User: The target is a DUF4440 domain-containing protein from Alteromonadales.

Target sequence: MTQKITQELLDELISLERQLLEPNVRESKERLSVMLDDDFYEISANGLLFNKRHVLSRLPNEKVPQFYNQDFRGQMLAENIAQLTYQAAYRRNAYSNLQYSFRMSIWRKNTSSWQLLFHQGTPSPEFALKYD

Starting minibinder: GAEERKRQVKALRKEANRLVKKHNGLYPANIGNASDKDFQRELKKVFDKTTKVFRKLEDLYEKSGGKGVKEYFKVEKEFDKVDFNYWKVMAAN

Model: All structures and effects on binding here are computed, not measured, and reflect how a prediction model judges the interface.

User: What does p.Met90Thr do to the binder?

Model: Computed binding drops sharply. Both side chains only graze target His54 from helix 3, so the local contacts don't explain it. Elsewhere, hydrogen bonds to target Arg53, Asn93 and Tyr95 disappear.

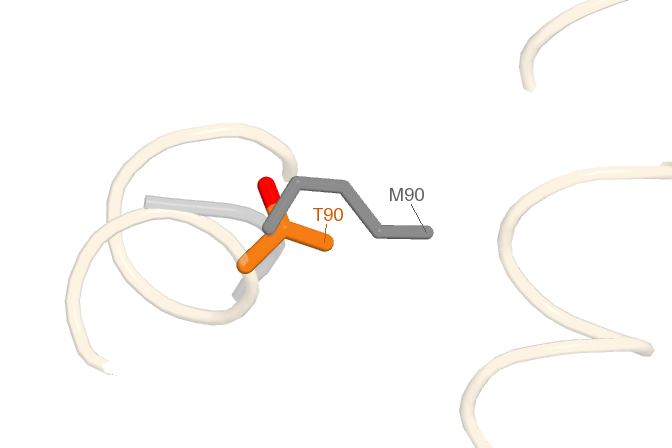
The p.Met90Thr site, old side chain gray and new one orange, with no target residue (blue in close-ups) near enough to draw. Throughout, dashed lines are the polar contacts of just the one model drawn; the description keeps to bonds found in a majority of the models.

User: And p.Glu62Lys?

Model: Computed binding goes far down. In helix 2, binder Glu62 forms a salt bridge with target Lys63 and rests against target Asn93. The candidate has no reliable pose, plausibly because two positive charges now meet.

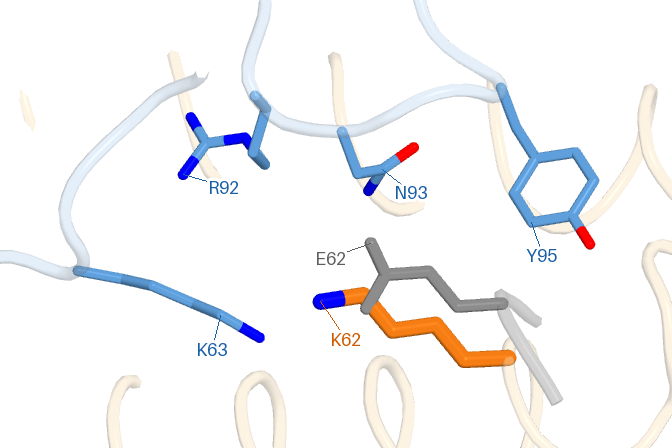
Replacement p.Glu62Lys with target Lys63, Arg92, Asn93 and Tyr95.

User: What about p.Glu58Lys + p.Glu76Lys?

Model: The pair lowers computed binding greatly and leaves the pose uncertain. Binder Glu58, in helix 2, pairs with target Lys63 and hydrogen-bonds to target Asn93, while binder Glu76, in helix 3, pairs with target Arg92. Lysines probably turn attraction into repulsion, though their shares can't be separated here.

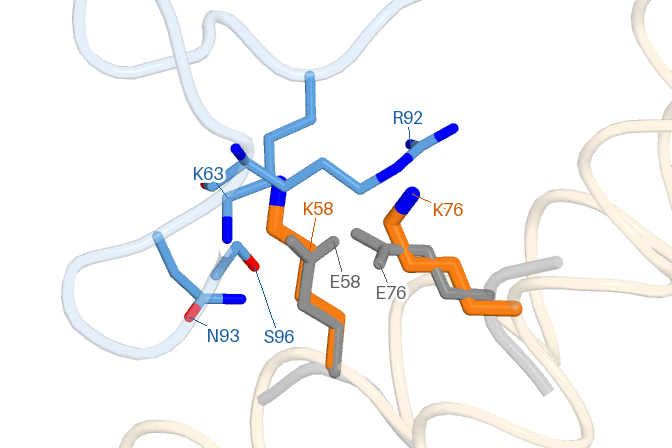
Replacements p.Glu58Lys + p.Glu76Lys, overlaid on the earlier pose, with target Lys63, Arg92 and Asn93.

User: How does p.Arg55Tyr fare?

Model: Computed binding goes up, making this the running best. The arginine in helix 2 hydrogen-bonds to the backbone of target Asn61; tyrosine instead bonds to the backbone of target Lys63 and packs against that residue. A neutral ring may suit this positive neighbourhood better. The gain comes although binder Tyr61 loses its hydrogen bond to the backbone of target Tyr95.

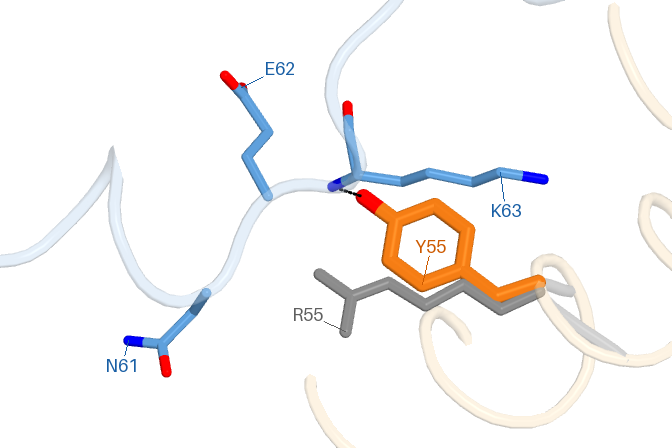
Replacement p.Arg55Tyr with target Asn61, Glu62 and Lys63.

User: What happens on adding p.Pro28Glu + p.Ala91Val?

Model: Computed binding rises, and both replacements join the running best. Binder position 28, in helix 1, has no stable target contact either way. In helix 3, alanine touches only target Phe50, whereas valine also reaches target Leu48 and His54. Binder Tyr55 additionally settles against target Glu62. Fuller hydrophobic packing could help, as could removing a proline from a helix, but neither is isolated.

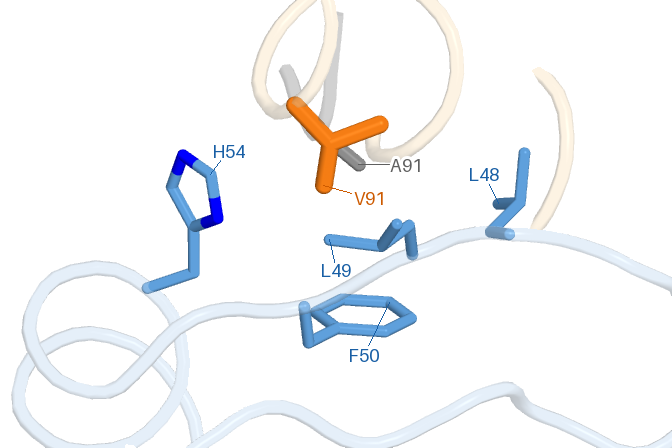
Replacement p.Ala91Val with target Leu48, Leu49, Phe50 and His54.

User: And p.Thr51Asn?

Model: Computed binding is about level, so threonine stays. It just brushes target Asn61 from helix 2, while asparagine hydrogen-bonds to that residue's backbone. Binder Tyr55, Gly65 and Tyr72 lose hydrogen bonds to the target, perhaps cancelling the benefit.

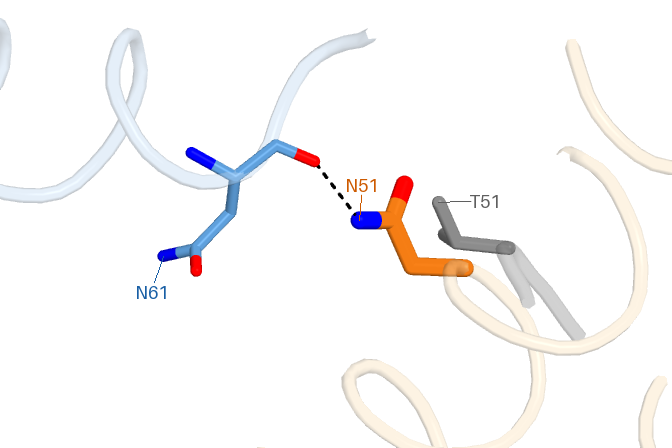
Replacement p.Thr51Asn with target Asn61.

User: What does p.Glu58Lys do alone?

Model: It sends computed binding steeply down, with no dependable pose. Reversing this one charge is enough, probably because it removes the salt bridge to target Lys63 and puts a like charge beside it.

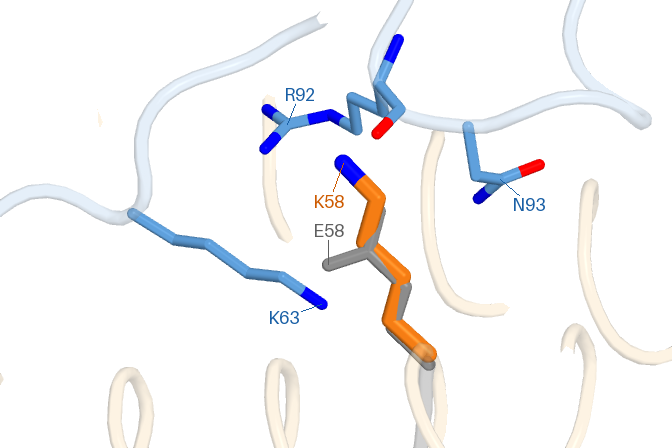
Replacement p.Glu58Lys, overlaid on the earlier pose, with target Lys63, Arg92 and Asn93.

User: How about p.Tyr55Glu + p.Glu58Asp?

Model: Computed binding falls a long way, and the model can't place the binder with confidence. Both original residues lie against target Lys63. Losing the ring may cost packing, and the shorter aspartate may not reach glutamate's partners. Either could be responsible, but negative charge alone seems insufficient.

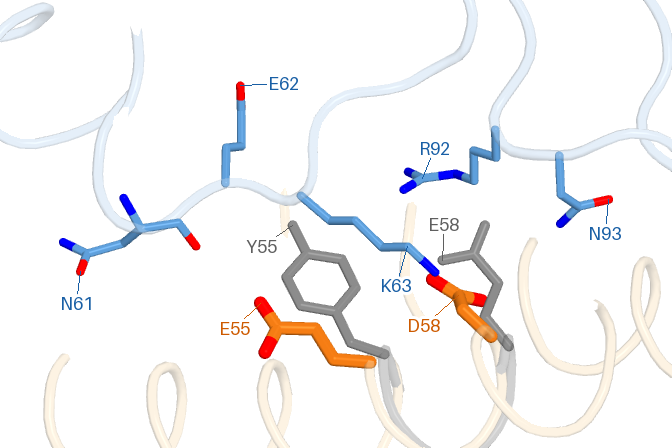
Replacements p.Tyr55Glu + p.Glu58Asp, overlaid on the earlier pose, with target Glu62, Lys63 and Asn93.

User: What comes of p.Gly65Arg + p.Phe79Leu?

Model: A large drop in computed binding, with no trustworthy pose. In the running best, the backbone of loop residue Gly65 hydrogen-bonds to target Tyr95, and Phe79 in helix 3 leans on target Arg92. Arginine might disturb the loop, or leucine might cover target Arg92 less well; the pair doesn't tell us which.

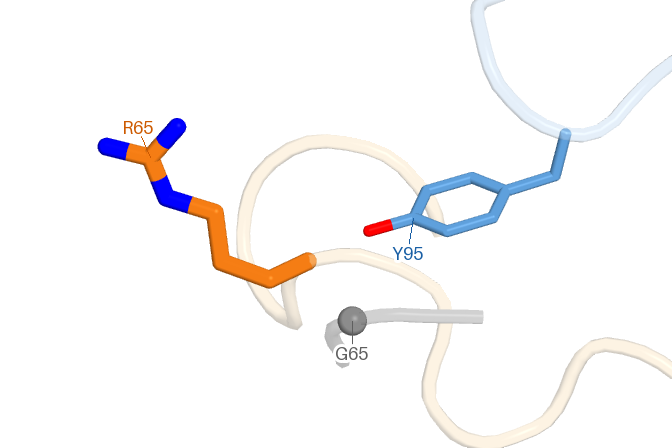
Replacement p.Gly65Arg, overlaid on the earlier pose, with target Tyr95.

User: And p.Gly66Trp?

Model: Computed binding hardly moves, and the running best stands. This loop glycine only skims target Tyr95, while tryptophan packs against target Asn93 and Tyr95. It looks like a trade, since binder Glu62 loses its salt bridge and packing, and binder Gly65 its hydrogen bond.

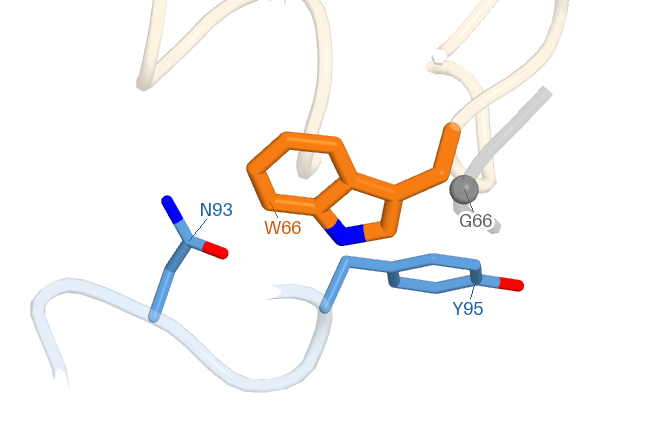
Replacement p.Gly66Trp with target Asn93 and Tyr95.

User: Where does p.Glu58Arg land?

Model: Computed binding goes down. Arginine packs against target Lys63 and Arg92 and hydrogen-bonds to the latter's backbone, but sets a positive charge by target Lys63 where glutamate makes a salt bridge. Binder Asp59 picks up a bridge to that lysine, while binder Gly65 loses its hydrogen bond. The new contacts may explain why arginine costs less than lysine.

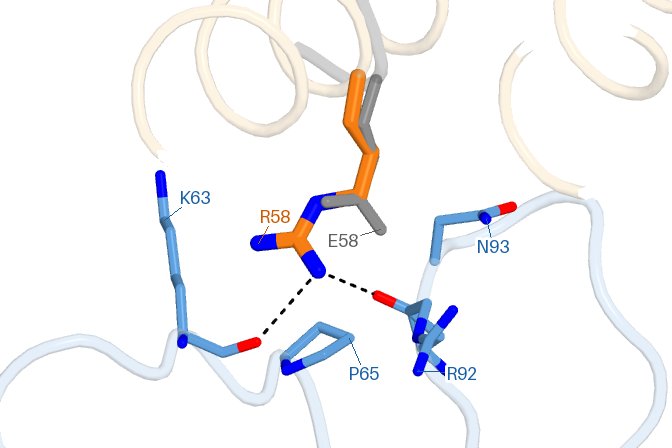
Replacement p.Glu58Arg with target Lys63, Arg92 and Asn93.

User: What about p.Phe84Ala + p.Trp87Lys?

Model: Computed binding plunges, and no convincing pose emerges. On helix 3, binder Phe84 covers target Asn46 and Leu48, and binder Trp87 lies against target Phe50 and Arg58. Removing both rings probably strips much of the hydrophobic contact, though neither replacement can be blamed individually.

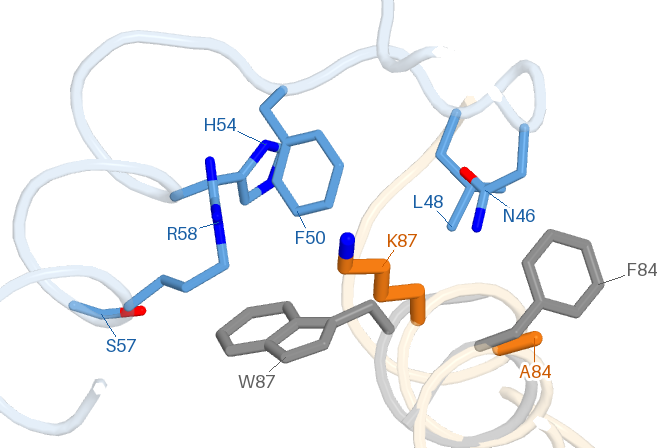
Replacements p.Phe84Ala + p.Trp87Lys, overlaid on the earlier pose, with target Asn46, Leu48, Phe50 and Arg58.

User: How does p.Gly65Asp compare?

Model: Computed binding is essentially unchanged, so glycine remains. Aspartate hydrogen-bonds to target Tyr95 in place of glycine's backbone, and binder Asp59 gains a salt bridge with target Lys63. The loop apparently doesn't require glycine here.

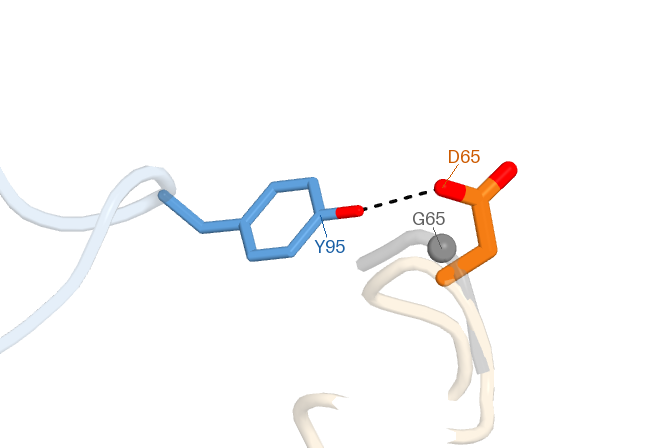
Replacement p.Gly65Asp with target Tyr95.

User: And p.Phe79Tyr + p.Val91Ala?

Model: Computed binding holds roughly steady, and neither is kept. Either ring at binder position 79 rests on target Arg92. Alanine keeps target Phe50 but gives up target Leu48 and His54, while the backbone of binder Asn93 regains a hydrogen bond to target Arg53. These changes may offset each other, or valine's extra packing may matter little.

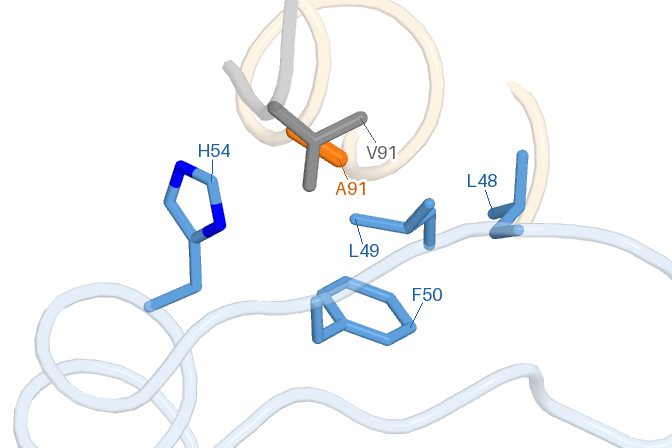
Replacement p.Val91Ala with target Leu48, Leu49, Phe50 and His54.

User: What does p.Tyr55Asp do?

Model: It lowers computed binding. Aspartate still touches target Lys63, but lacks tyrosine's hydrogen bond to that backbone and its packing against target Glu62. No salt bridge appears, suggesting that reach and surface matter more here than negative charge.

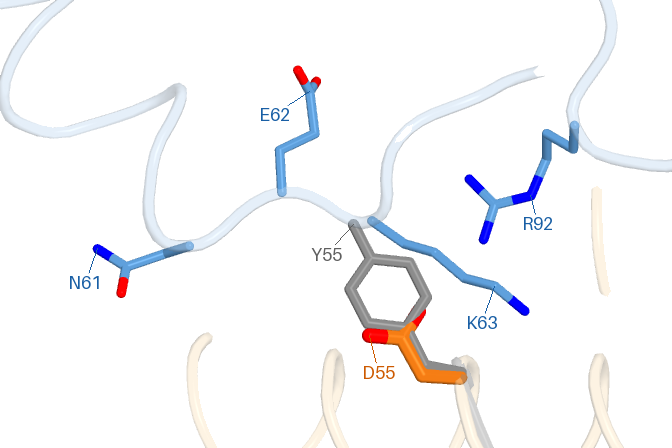
Replacement p.Tyr55Asp with target Asn61, Glu62 and Lys63.

User: How about p.Glu58Lys + p.Trp87Tyr?

Model: Computed binding is far lower, and the pose is unresolved. The smaller ring might cover target Phe50 and Arg58 less fully, but p.Glu58Lys causes a large drop by itself, so this candidate says little about tyrosine.

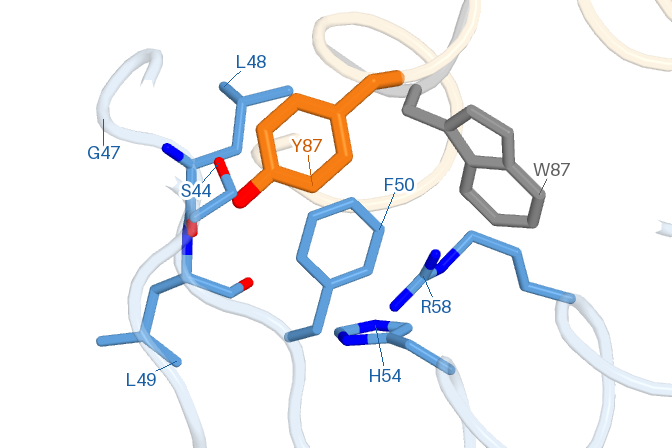
Replacement p.Trp87Tyr, overlaid on the earlier pose, with target Leu48, Phe50, His54 and Arg58.

User: And p.Tyr61Met?

Model: Computed binding goes up, and this candidate becomes the running best. Binder Tyr61, in helix 2, has no lasting target contact at this stage, whereas methionine packs against target Tyr95. Its flexible, nonpolar chain probably fits that ring more easily.

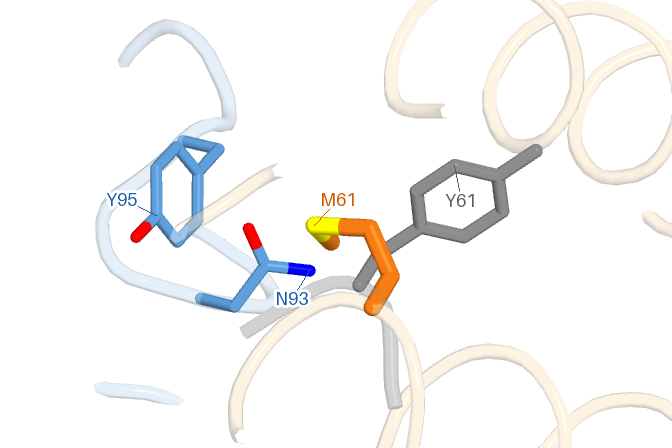
Replacement p.Tyr61Met with target Asn93 and Tyr95.

User: Which candidate is best overall?

Model: The one carrying p.Pro28Glu + p.Arg55Tyr + p.Tyr61Met + p.Ala91Val. Its computed binding is far above the starting design's, and its interface is confidently predicted.

Its sequence: GAEERKRQVKALRKEANRLVKKHNGLYEANIGNASDKDFQRELKKVFDKTTKVFYKLEDLMEKSGGKGVKEYFKVEKEFDKVDFNYWKVMVAN

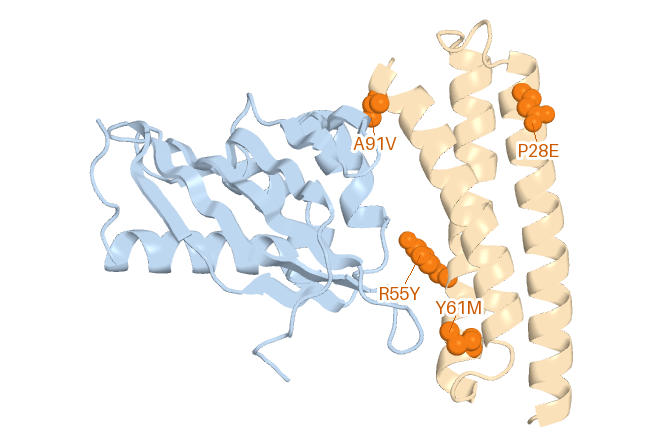
The whole final complex, target pale blue and binder pale orange, with side chains that differ from the start as orange spheres.

User: So what does this target want from a binder?

Model: The predictions favor acidic side chains facing its positive loop residues: binder Glu58 and Glu62 at target Lys63, and binder Glu76 and Asp80 at target Arg92. Single replacements support the first pair, while the case for the second rests mainly on modelled contacts.

They also favor neutral side chains that pack against those loops, with binder Tyr55 along target Glu62 and Lys63, and binder Met61 on target Tyr95. Over the target strand bearing Leu48 and Phe50, the preferred design has a hydrophobic face of Phe84, Trp87 and Val91, although valine's own contribution is uncertain.

They argue against positive charge at binder positions 58 and 62, aspartate at 55, threonine at 90, and removing the rings at 84 and 87 together. New contacts at binder positions 51 and 66 come with losses elsewhere and bring no predicted gain, so judge each replacement by the whole interface.